User: The target is the DNA topoisomerase type IA zn finger domain-containing protein from Litoribacter ruber.

Target sequence: MKEIEVKDKQQYLRKNHPFGRKLGLEERKKCIHCDLVFLAGDYKVFKDRNGDEYICCPNAPECEGTVIDWVDVEG

Starting binder: SSEVAKKYFVRYLKRYLREEGIKLVKKAVEELDSPEDVARAVREIVRENAEYGIEAIEEIMENLSPEEIKEGVEKFVEQVS

Co-folded model of the target and the binder:
Amino acid sequence: MKEIEVKDKQQYLRKNHPFGRKLGLEERKKCIHCDLVFLAGDYKVFKDRNGDEYICCPNAPECEGTVIDWVDVEG
Amino acid sequence: SSEVAKKYFVRYLKRYLREEGIKLVKKAVEELDSPEDVARAVREIVRENAEYGIEAIEEIMENLSPEEIKEGVEKFVEQVS
């Protein structure tokens, strides 16, 4: 997979969220694969060999988590 | 959108579906004619054979029609064959 740059991360996240959720870039999330707590805006985008793009954990590519693996931070 | 949900659906199957689940999905696509029957079978197969993220995949499939689920599993089967 190759990382790509996104000019407008808020718009990209809004248009490309698999569940249609409105998620602000300043919301705190936790990736359940690596337990990283991060601001949603710190996501990376990767493109696979088929040209498909995925919203990924900031610890990508070492972490394989995507936006479907993000949970709310307790507390 | 349903195209985005289908992308994550295919990725989910490749990452989290156990080997027996993969075999069952392939069989379902080969044997069932209607998208509704395929979608019903796939929901059962995923629920019983996925390693992880059952709530996430169920939410993904709520954003897909039976036709889109069938298309997604066909793409999945092509990619793992």

Reply: All structures and binding changes here are computed predictions, unconfirmed by measurement.

User: What does p.Val4Leu/p.Lys7Tyr do in the binder's first helix?

Reply: Predicted affinity decreases sharply. In the starting binder, Val4 rests against target Asn16 and Pro18, while Lys7 touches target Asp52 and hydrogen-bonds to the Glu53 backbone. The variant cannot be placed reliably on the target, and neither substitution can be blamed individually.

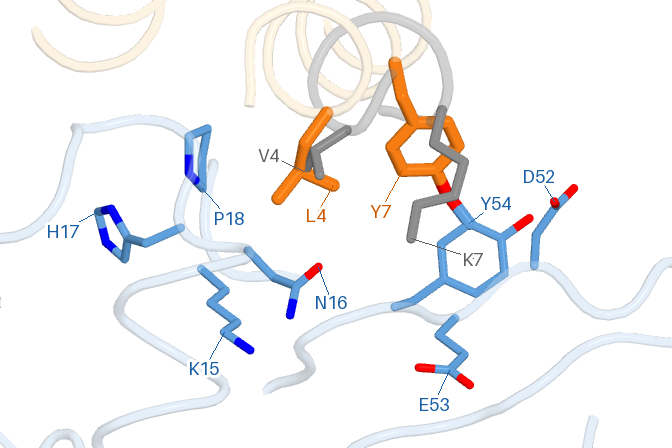
Binder p.Val4Leu/p.Lys7Tyr near target Asn16, Pro18, Asp52 and Glu53, with old side chains gray, new ones orange and target residues blue. Throughout, dashed lines are the polar contacts of just the one model drawn; a bond that most other predictions lack is treated as absent in the text.

User: What about p.Lys75Asn, in helix 5?

Reply: The prediction is essentially unchanged. Neither lysine nor asparagine keeps a steady hold on the target here, which probably explains the indifference.

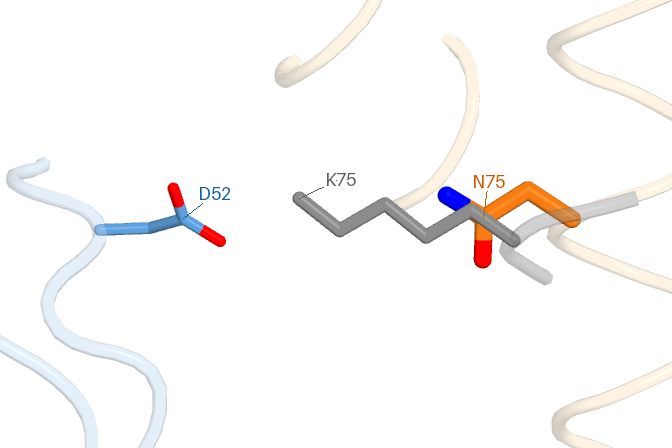
Binder p.Lys75Asn, shown with target Asp52.

User: And p.Ala5Val, in helix 1?

Reply: It comes out level in the prediction. Binder Ala5 only grazes target Pro18, whereas the larger valine sits against it. Binder Tyr8 also gains target Thr66, but binder Val4 loses target Asn16.

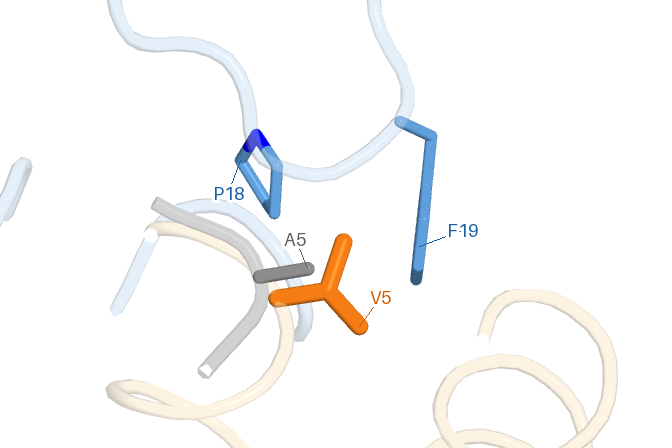
Binder p.Ala5Val beside target Pro18 and Phe19.

User: How does p.Ala5Lys fare?

Reply: Predicted affinity holds steady. Lysine also reaches target Pro18, suggesting that extra contact with that ring from this position adds little.

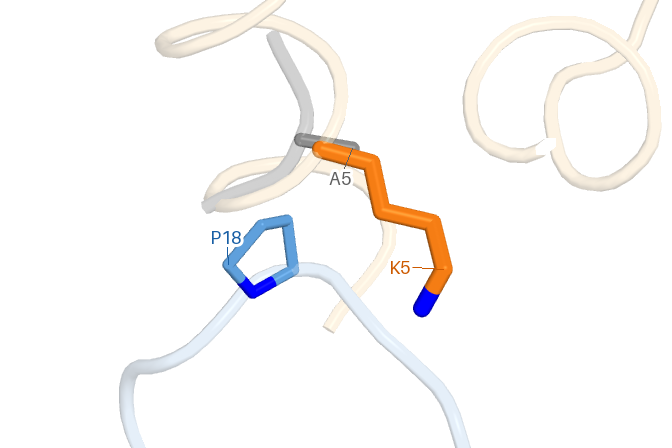
Binder p.Ala5Lys beside target Pro18.

User: What happens with p.Tyr8Thr, a turn further along?

Reply: The modelled interface deteriorates severely. Binder Tyr8 nestles among target Pro18, Tyr54, Val67 and Ile68 and hydrogen-bonds to the Ile55 backbone. With threonine, no dependable bound arrangement emerges. It is probably too short to fill this largely nonpolar pocket or reach that backbone.

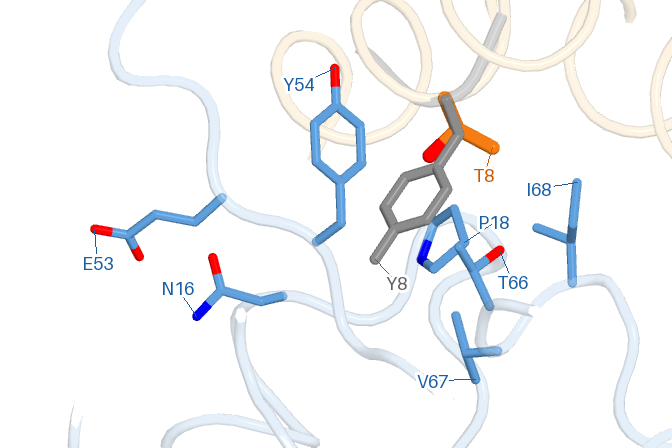
Binder p.Tyr8Thr laid onto the earlier design's pose, among target Pro18, Tyr54, Val67 and Ile68.

User: And p.Arg15Phe, in the same helix?

Reply: The prediction is about even, so the starting binder remains the best design so far. Binder Arg15 forms a salt bridge with target Glu64. Phenylalanine gives up the charge pairing but still touches that residue, and binder Tyr8 gains target Thr66. This particular salt bridge seems dispensable.

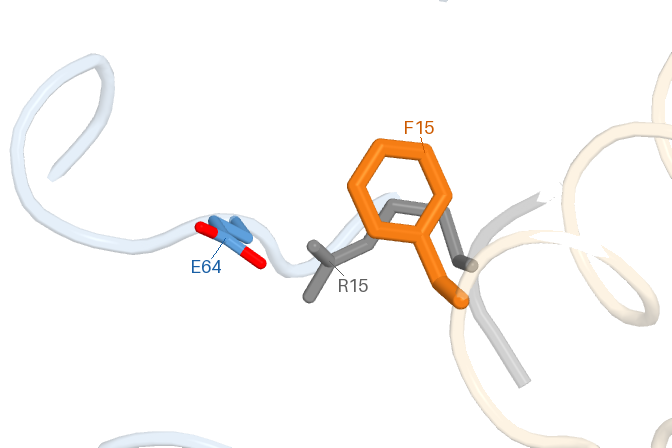
Binder p.Arg15Phe next to target Glu64.

User: What does p.Arg11Leu do, also in helix 1?

Reply: Predicted affinity increases, making this the best design so far. Binder Arg11 lies against target Tyr54 and Thr66 and hydrogen-bonds to the Glu64 backbone. Leucine loses that bond, keeps the other contacts and adds target Ile68. Binder Arg15 meanwhile trades its salt bridge with target Glu64 for a bond to that residue's backbone. A compact hydrophobic side chain appears to suit this patch.

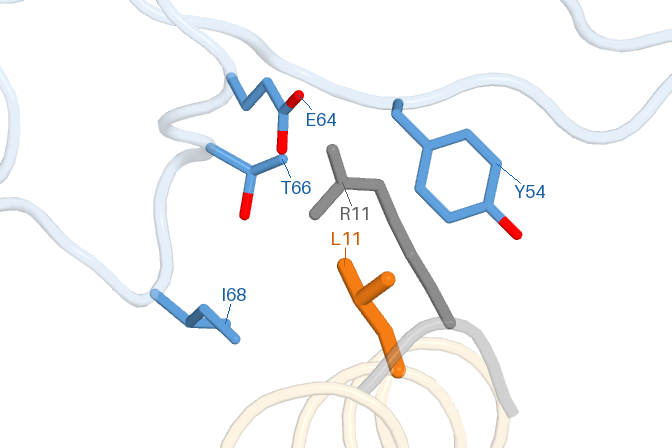
Binder p.Arg11Leu with target Tyr54, Glu64, Thr66 and Ile68.

User: Keeping binder Leu11, what about p.Tyr8Phe/p.Ile60Tyr?

Reply: This variant comes out far behind in the prediction, with no trustworthy placement on the target. Phenylalanine lacks the hydroxyl that presumably links binder Tyr8 to target Ile55. In helix 4, tyrosine may crowd the spot where binder Ile60 meets target Pro18 and Phe19. Either substitution, or both, could be responsible.

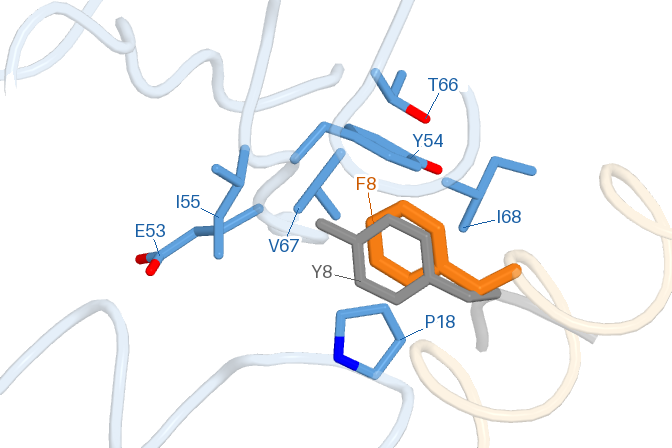
Binder p.Tyr8Phe among target Pro18, Tyr54, Ile55, Val67 and Ile68.

User: How about p.Ala56Asn, in helix 4?

Reply: The modelled interface improves, and the substitution joins Leu11 in the best design so far. Binder Ala56 hardly reaches target Phe19 and Ile68. Asparagine leans on target Phe19 and hydrogen-bonds to the backbones of Ile68 and Trp70, so its amide plausibly helps by satisfying exposed backbone groups. Elsewhere, binder Tyr16 shifts its packing from target His33 to Ile32, binder Glu59 settles against target Arg21, and binder Asn63 bonds to the backbone of target Phe19.

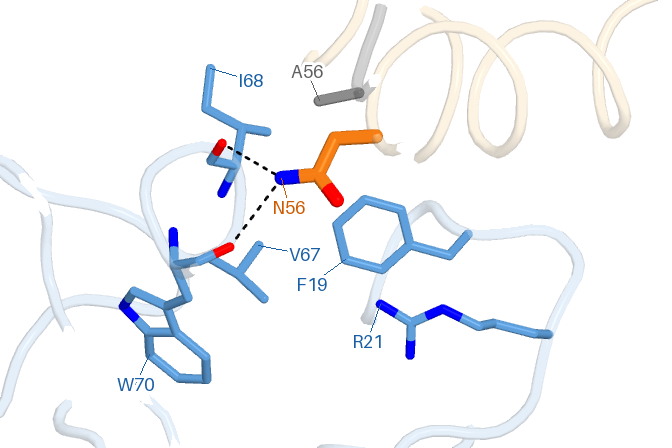
Binder p.Ala56Asn with target Phe19, Arg21, Ile68 and Trp70.

User: On that design, what does p.Arg15Lys do?

Reply: Predicted affinity decreases. Binder Arg15 now forms a salt bridge with target Asp69 alongside its bond to the Glu64 backbone. Lysine keeps both, and the only loss is binder Tyr16's contact with target Ile32, so the contacts do not clearly explain the decline.

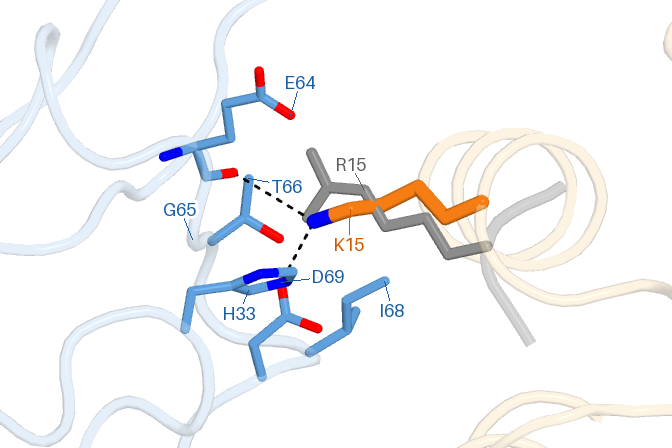
Binder p.Arg15Lys near target His33, Glu64 and Asp69.

User: And p.Arg15Gln?

Reply: It comes out behind in the prediction. Shorter and uncharged, glutamine merely brushes target Glu64, Ile68 and Asp69, without the salt bridge or backbone bond. Binder Leu11 loses target Ile68, binder Glu59 stops packing against target Arg21, and binder Tyr16 moves from target Ile32 to His33. Arginine's reach and broad charged tip may matter in this setting, although phenylalanine is tolerated in the starting binder.

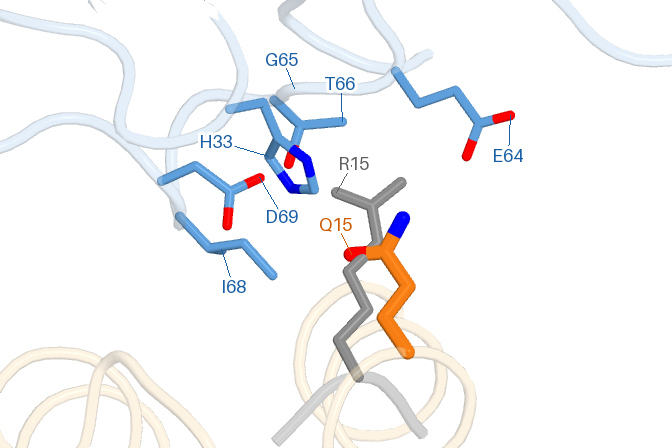
Binder p.Arg15Gln near target Glu64, Ile68 and Asp69.

User: What comes of p.Leu11Phe?

Reply: Predicted affinity decreases steeply. Like leucine, phenylalanine touches target Tyr54, Thr66 and Ile68, but other contacts change. Binder Arg15 picks up target His33, while binder Asn56 loses its bond to target Trp70, and binder Tyr16 and Glu59 lose packing against target Ile32 and Arg21, respectively. The bulkier ring may nudge the binder out of its snug fit.

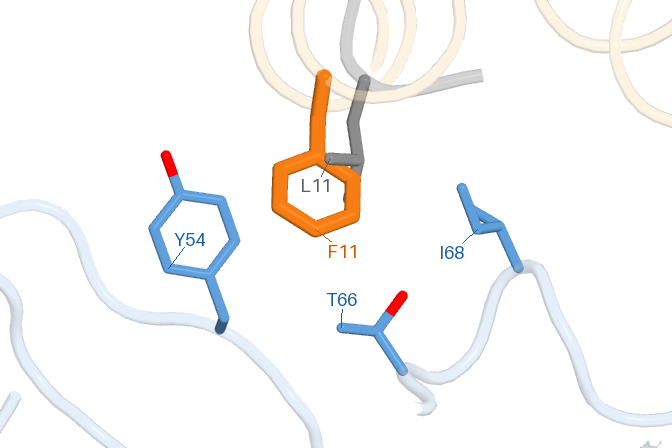
Binder p.Leu11Phe against target Tyr54, Thr66 and Ile68.

User: What about p.Tyr16Met/p.Ile60Trp, in helices 1 and 4?

Reply: The modelled interface deteriorates. Binder Tyr16 touches target Ile32 and hydrogen-bonds to His33 and Asp69, whereas methionine makes no lasting contact. At binder position 60, tryptophan keeps target Phe19 but exchanges Pro18 for Ile68. Binder Arg15 gains target His33, yet binder Asn56 loses target Phe19 and Trp70. Lost hydrogen bonds and added bulk are both plausible causes, and this variant cannot separate them.

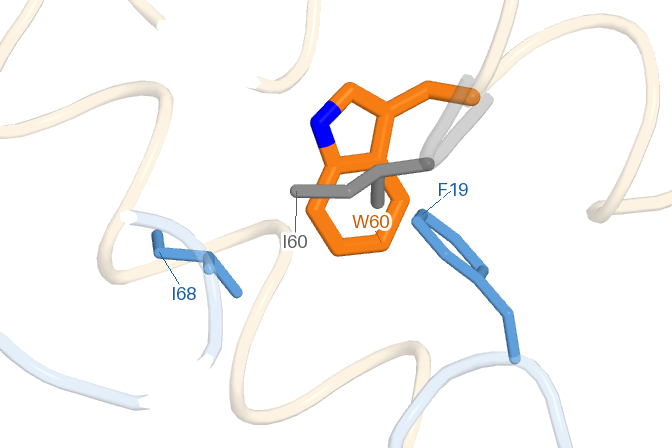
Binder p.Ile60Trp beside target Phe19 and Ile68, with the old binder laid onto the new pose.

User: And p.Ala5Leu/p.Tyr12Val, both in helix 1?

Reply: The pair comes out far behind in the prediction. Binder Leu5 reaches target Pro18 and Phe19, further than alanine does, and binder Val12 retains tyrosine's contact with target Ile68. Despite some gains elsewhere, binder Val4 loses target Asn16, binder Leu11 loses target Ile68, and binder Arg15 loses its salt bridge to target Asp69. Redistributing bulk may reseat the helix, though neither substitution is isolated.

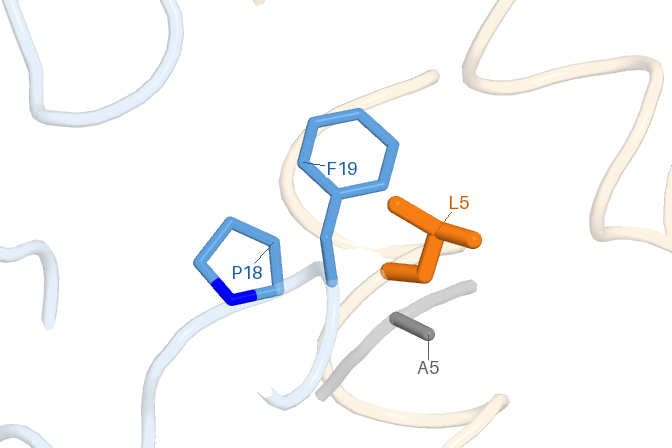
Binder p.Ala5Leu beside target Pro18 and Phe19.

User: How does p.Tyr8Glu fare?

Reply: Predicted affinity decreases greatly, and no convincing complex emerges. Glutamate removes the ring that fits among target Pro18, Tyr54, Val67 and Ile68, and burying its charge there would probably be costly.

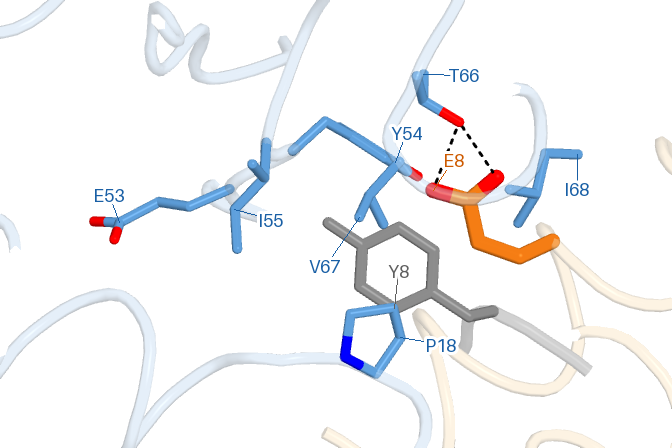
Binder p.Tyr8Glu among target Pro18, Tyr54, Val67 and Ile68.

User: What does p.Tyr52Glu/p.Gly53Leu do, in the loop before helix 4?

Reply: It comes out ahead in the prediction and becomes the best design so far. Binder Tyr52 touches target Ile32 and Val71, and glutamate keeps only Ile32. Binder Leu53 also meets target Ile32, where glycine has no stable contact, and binder Ile60 gains target Ile68. The added nonpolar packing may help, but the credit belongs to the pair.

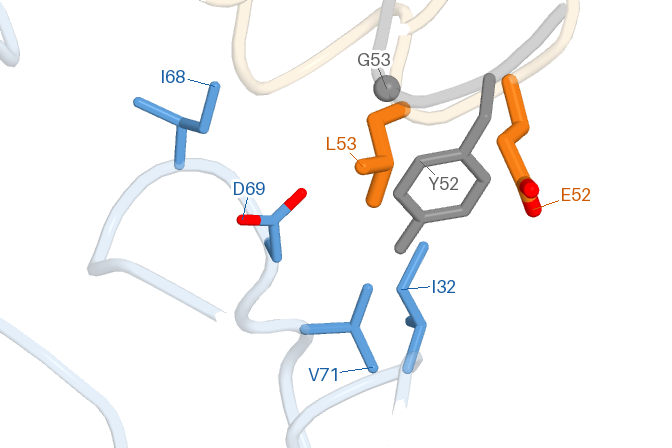
Binder p.Tyr52Glu/p.Gly53Leu with target Ile32, Ile68, Asp69 and Val71.

User: Which design is best overall?

Reply: The one carrying p.Arg11Leu/p.Tyr52Glu/p.Gly53Leu/p.Ala56Asn, which comes out far ahead of the starting binder in the prediction.

Its sequence: SSEVAKKYFVLYLKRYLREEGIKLVKKAVEELDSPEDVARAVREIVRENAEELIENIEEIMENLSPEEIKEGVEKFVEQVS

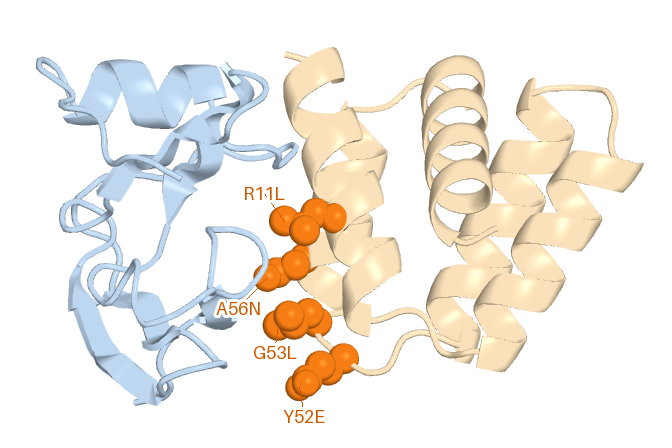
The whole final complex, with the target pale blue, the binder pale orange and side chains that differ from the start as orange spheres.

User: What does this target want from a binder?

Reply: The predictions favor closely fitted nonpolar packing over target Pro18, Phe19, Tyr54 and Ile68, supported by hydrogen bonds to the target's backbone.

On binder helix 1, they favor tyrosine at 8 to fill the pocket and bond to target Ile55, leucine at 11 against target Tyr54 and Ile68, and arginine at 15 to span target Glu64 and Asp69. On helix 4, they favor asparagine at 56 for the backbones of target Ile68 and Trp70. Binder Glu52 and Leu53 are favored together beside target Ile32. Binder Val4, Lys7, Tyr12, Tyr16 and Ile60 look worth keeping, though that evidence comes only from paired substitutions.

Single substitutions at binder positions 5 and 75 make little predicted difference. The predictions argue against a small or charged residue at 8, a bulky ring at 11, and lysine or glutamine at 15.